Student: A leucine in one of the target's loops meets several side chains of the starting minibinder at once. The target is a metallopeptidase family protein from a Clostridiales bacterium.

Target sequence: MLSIDRFTALLGEAASEIPKEIFEGLNLGIGVVEHSKTNHATASGSPAYILGEYRVSHGMGRGILLYYGSFMRVYPDLEDDARAFELIKDVLKHELTHHLEHQAGSRDLEMADAKRLLDM

Starting binder: MSKFEELEEIIKGDYSYEEKVEKAMEVLGISREDAEAIVNVLLFLLLTPEEAAKYPVRTAKGRLIIGRVTSKGLGFSLLKL

This is the structural model for those sequences.
């Protein structure tokens, strides 16, 4: 089972592969939370695990949370670092898309370019 | 007391934001800008949105920080971007 220390190290490696411009304005950084998180129950009545979350707080700023506990629930058999790296990077990129969309109200052309860079 | 235990006490303590930053600078021997980034991510992890709204958190010019909270305490990793 992937340890939280190893998860955090892989997250750092994944972040270092993303162009630094994508992180501009993310002043709260990235938080790793040991516990899992679920959303409200779906129409089926079963909650889904939340892997990552983009937050905007006018009192603090903007940040990303990754829920290590949720990763372990969704991917309980995850043993391979390369696969774990790709999964973590995909979740991080998904949350960074929300960050870019939040910034896009006044920068539509730059947003299109940034989304292309994030998807590379 | 480890540096991480000292940081946890600073973040949870009854100090102003500026006091937390200055204490983190002393404990870690780092620039104000990096200390601000670390304090920001740790406050983000420890406080509810309502609690956090009391702090005048502004843009940080330091490095991107990965912070974590576990049953064993707080931690962080600096990213060199």
């Amino acid at each position: 089972m992937l340890s939280i220390d190893r998860f955090t190290a892989l997250l750092g490696e994944a972040a270092s592969e993303i162009p630094k411009e994508i992180f501009e304005g993310l002043n709260l950084g990235i938080g790793v939370v040991e516990h899992s998180k679920t959303n409200h129950a779906t129409a089926s009545g079963s909650p889904a695990y939340i892997l990552g979350e983009y937050r905007v707080s006018h009192g603090m700023g903007r940040g990303i949370l990754l829920y290590y506990g949720s990763f372990m629930r969704v991917y309980p058999d995850l043993e391979d670092d390369a696969r774990a790296f790709e999964l973590i990077k995909d979740v991080l990129k998904h949350e960074l898309t929300h960050h870019l969309e939040h910034q896009a109200g006044s920068r539509d052309l730059e947003m299109a370019d940034a989304k292309r860079l994030l998807d590379m | 007391m480890s540096k991480f235990e000292e940081l946890e006490e600073i973040i949870k303590g009854d100090y102003s934001y500026e006091e937390k930053v200055e204490k983190a600078m002393e404990v870690l021997g780092i620039s104000r800008e990096d200390a601000e980034a670390i304090v920001n991510v740790l406050l983000f992890l420890l406080l509810t949105p309502e609690e956090a709204a009391k702090y005048p958190v502004r843009t940080a010019k330091g490095r991107l920080i990965i912070g974590r909270v576990t049953s064993k305490g707080l931690g962080f990793s600096l990213l060199k971007l």

How do they fit together?

Tutor: That leucine is L28, and it rests against N40, V41 and F44 of the binder's third helix. Nearby, the binder's first strand pairs with the target's backbone at I30 and V32, while its second strand faces a target helix. All structures and outcomes here come from computational predictions of the interface, not measurements.

Student: What does L45F do in the binder's third helix?

Tutor: It is predicted to weaken binding greatly. L45 lies against target G31, and with phenylalanine the binder cannot be placed reliably. The ring may be too bulky so close to the target's backbone.

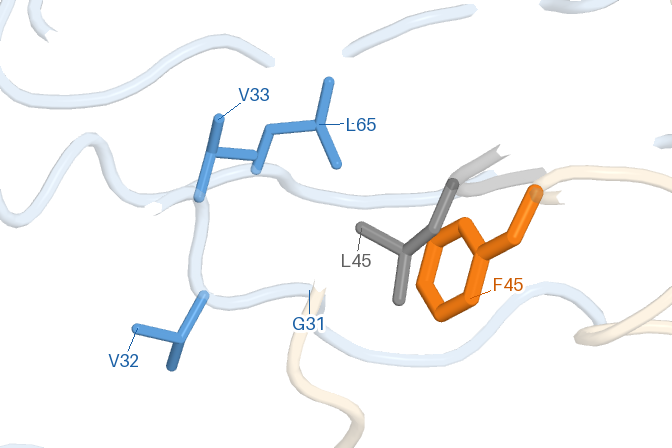
L45F near target G31, V33 and L65, with the old side chain gray, the new one orange and target residues blue. Throughout, dashed lines are the polar contacts of just the one model drawn; a bond that most other predictions lack is treated as absent in the text.

Student: And S77I, in the second strand?

Tutor: That replacement is predicted to boost binding. Serine only grazes target T8, whereas isoleucine settles against it, probably burying more nonpolar surface. Elsewhere, binder T70 gains contact with target E34, while binder V69 loses its hydrogen bond there. This mutant becomes the working design.

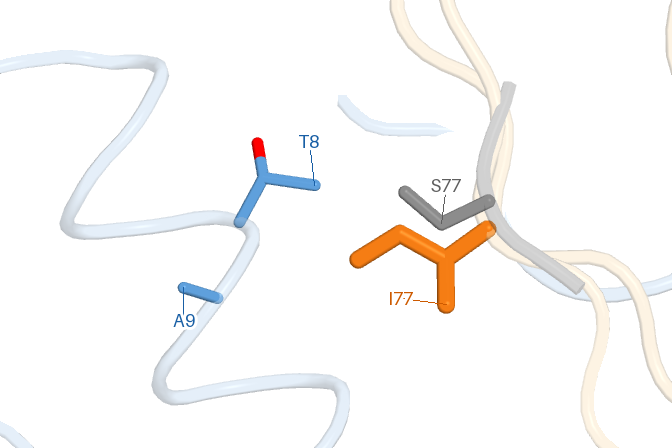
S77I beside target T8 and A9.

Student: What about T70K, in the first strand?

Tutor: Binding is predicted to diminish. Lysine still touches target I4 and forms a salt bridge with D5, but gives up threonine's contact with E34. An exposed charge pair may not repay that loss.

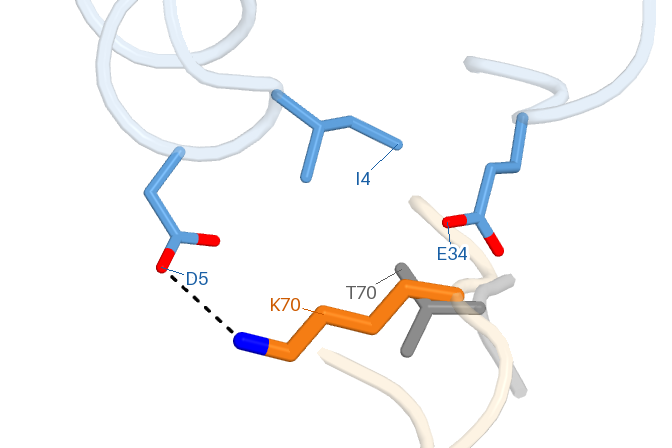
T70K with target I4, D5 and E34.

Student: How does the loop replacement R58N fare?

Tutor: It is predicted to diminish binding sharply. Arginine only brushes target N27, while the mutant makes a backbone hydrogen bond to it. These contacts don't explain the drop.

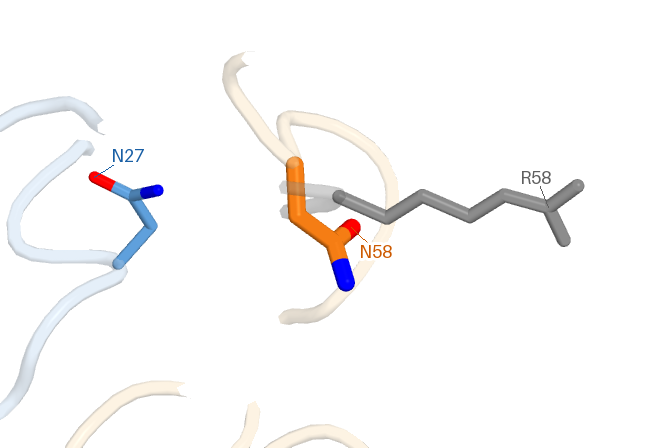
R58N next to target N27.

Student: Suppose the third helix and first strand change together, with L45Q+G67V?

Tutor: The pair is predicted to weaken binding. Valine keeps the backbone bonds to target I30 and V32, but glutamine hardly reaches G31, and binder N40 loses its hold on target N27 and L28. Looser helix packing may be responsible, though neither replacement can be singled out.

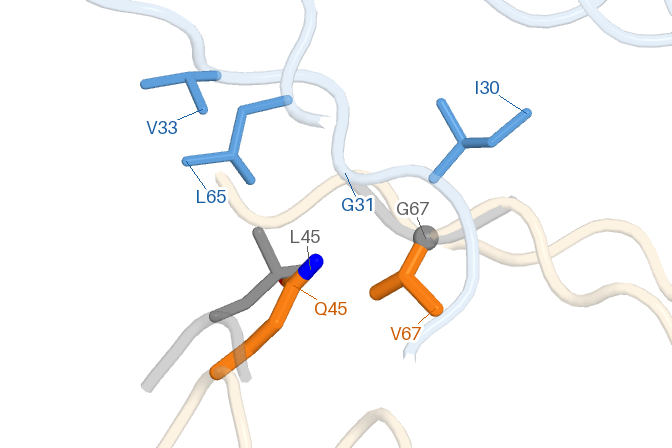
L45Q+G67V with target I30, G31, V33 and L65.

Student: And L81F, at the binder's tail?

Tutor: Predicted binding stays about level. Leucine touches target K20 and F23, while phenylalanine, despite its size, keeps only K20. The working design retains leucine.

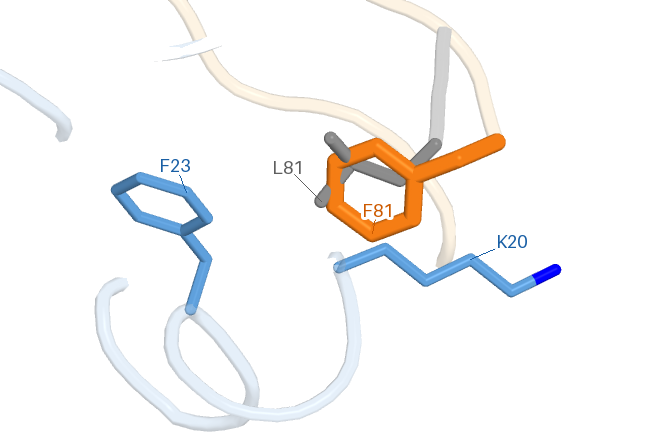
L81F beside target K20 and F23.

Student: What happens with V57K, in a binder loop?

Tutor: Lysine is predicted to diminish binding. It keeps valine's contact with target M60 and adds a backbone bond to G59, but brings a positive charge close to target R62. That repulsion, along with binder N40 losing its contacts, plausibly outweighs the gain.

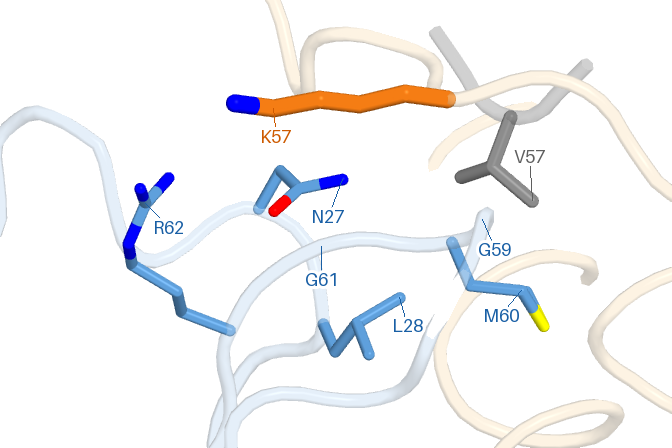
V57K near target G59, M60, G61 and R62.

Student: How about V41Y+G67V?

Tutor: Together they are predicted to weaken binding severely. In the working design, V41 touches target L28 and G67 pairs with the target's strand. The mutant has no dependable bound arrangement, so there are no new contacts to interpret.

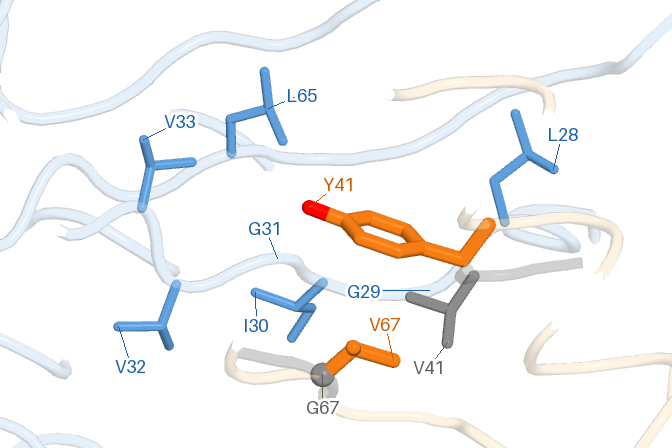
V41Y+G67V with target L28 through V33 and L65.

Student: What does F4D+F44Q do?

Tutor: This mutant is predicted to strengthen binding, and both replacements enter the working design. Binder position 4, in the first helix, has no lasting target contact either way. At 44, glutamine gives up the ring's contacts with target R55 and I64, stays against L28, G63 and L65, and hydrogen-bonds to the L28 backbone. That bond is a plausible reason, but neither replacement appears alone.

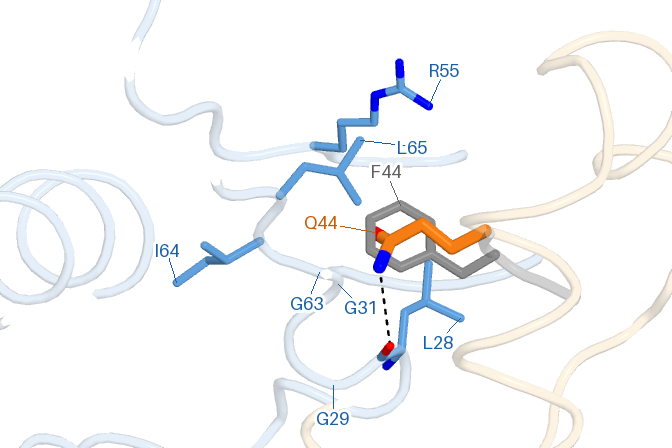
F44Q among target L28, R55, G63, I64 and L65.

Student: Back at binder position 77, what about I77R?

Tutor: Binding is predicted to weaken. Arginine leaves target T8 to lie against G12 and form a salt bridge with E13. As the comparison with serine also suggests, covering T8 seems to be this position's useful job.

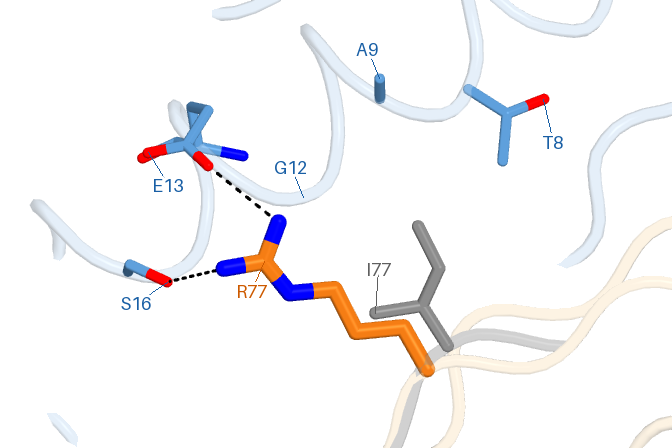
I77R with target T8, G12 and E13.

Student: And I66Y, in the first strand?

Tutor: It is predicted to diminish binding drastically. Isoleucine nestles against target L11 and I30, whereas the tyrosine mutant has no trustworthy placement. This hydrophobic spot probably lacks room for a ring with a polar tip.

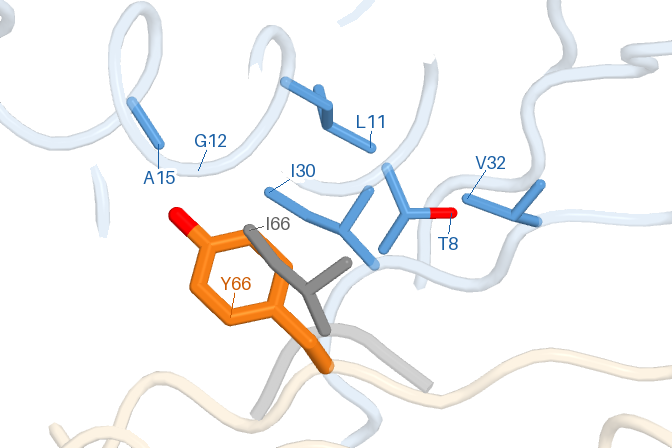
I66Y near target L11, A15, I30 and V32.

Student: What does V41Y do on its own?

Tutor: Tyrosine is predicted to weaken binding greatly. Valine sits against target L28 and G29, but the ring only skims L28 and G31. Binder N40 and Q44 also lose their hydrogen bonds to that target loop, suggesting that the extra bulk displaces the helix.

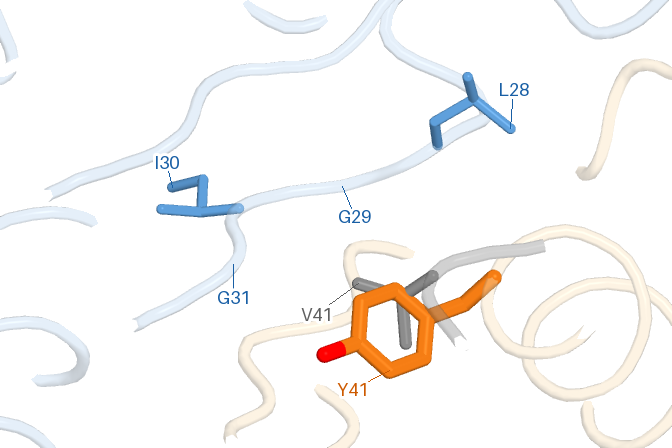
V41Y beside target L28, G29, I30 and G31.

Student: How does I77M+L79V fare in the second strand?

Tutor: It leaves predicted binding essentially unchanged. Methionine still covers target T8, and valine keeps leucine's contact with A15 while adding S16. This face seems to tolerate some nonpolar variety, but neither replacement is carried forward.

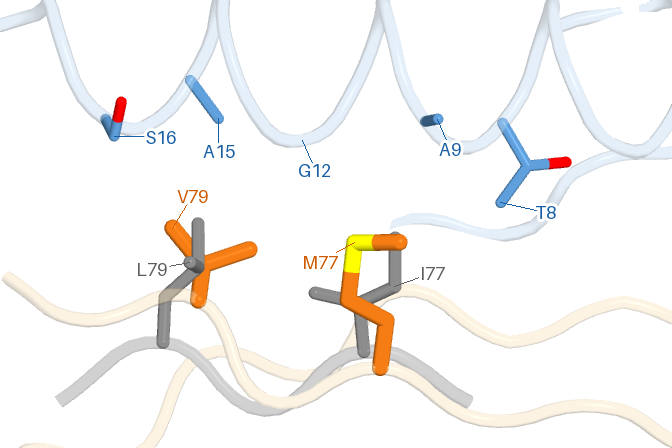
I77M+L79V with target T8, A15 and S16.

Student: And L45Q by itself?

Tutor: Binding is predicted to diminish steeply. Glutamine touches target G31 as leucine does, but binder V41 loses contact with target L28. Burying a polar amide where leucine fits is probably costly.

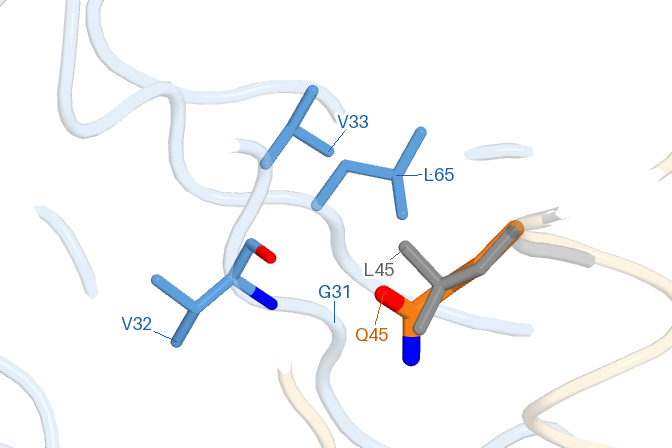
L45Q near target G31, V33 and L65.

Student: What about I65V, in the first strand?

Tutor: The smaller side chain is predicted to boost binding, so it joins the working design. The backbone bond to target I30 persists. Elsewhere, binder R68 gains contact with target T8, and binder K80 makes a backbone hydrogen bond to target K20. The benefit may be indirect, through how the strands settle.

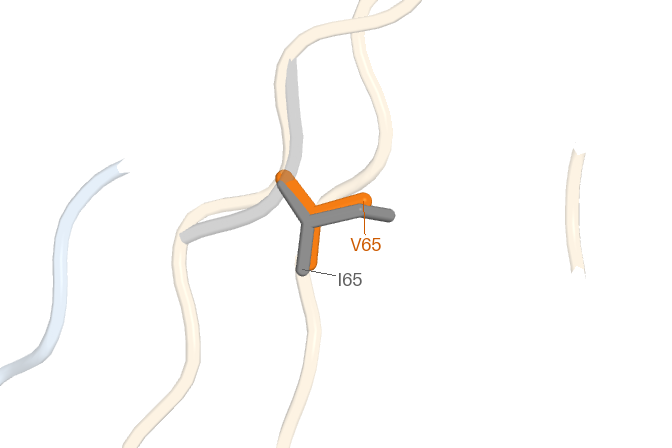
I65V, with no target residue close enough to draw.

Student: And Q44E, in the third helix?

Tutor: Predicted binding holds roughly steady. Glutamate gains a salt bridge with target R55 but loses the hydrogen bond to the L28 backbone and the contact with L65. The changes seem to cancel, and glutamine stays.

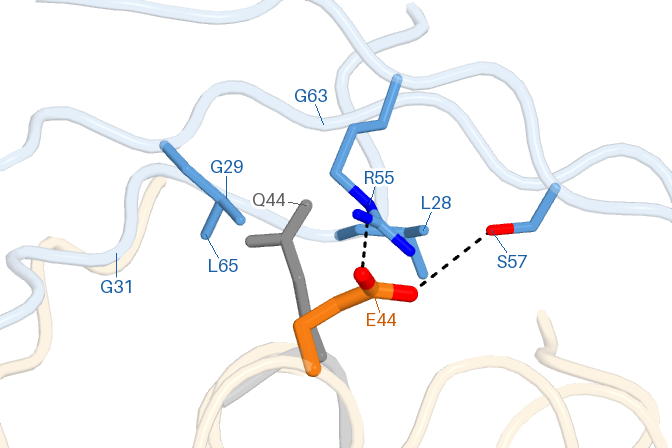
Q44E with target L28, R55 and L65.

Student: Which design ranks highest overall?

Tutor: The one carrying F4D+F44Q+I65V+S77I, a combination predicted to strengthen binding greatly over the start, with a confidently modelled interface.

Its sequence: MSKDEELEEIIKGDYSYEEKVEKAMEVLGISREDAEAIVNVLLQLLLTPEEAAKYPVRTAKGRLVIGRVTSKGLGFILLKL

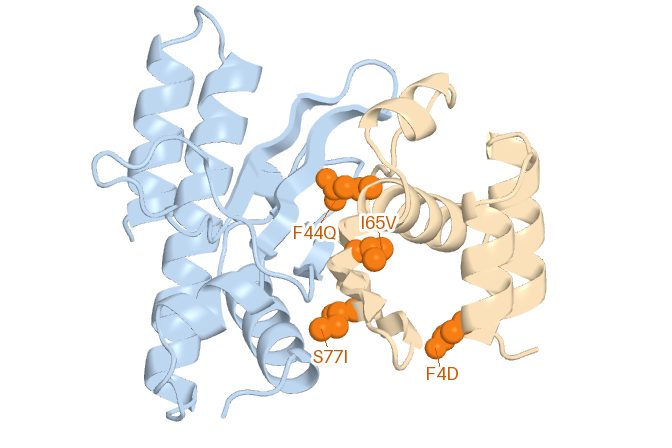
The whole final complex, with the target pale blue, the binder pale orange and side chains that differ from the start as orange spheres.

Student: So what does this target want from a binder?

Tutor: The predictions favor a strand whose backbone, at binder positions 65 and 67, pairs with target I30 and V32. Valine is preferred to isoleucine at 65, and binder I66 fills the space against target L11 and I30. The neighboring helix needs aliphatic side chains, V41 against target L28 and L45 against target G31. Binder position 44 accepts glutamine or glutamate, each with a polar partner, while 77 does best with isoleucine or methionine covering target T8.

They disfavor aromatic rings at binder positions 41, 45 and 66, glutamine at 45, asparagine in place of R58, and a positive charge near target R62. They also argue against trading existing packing at binder positions 70 or 77 for a salt bridge.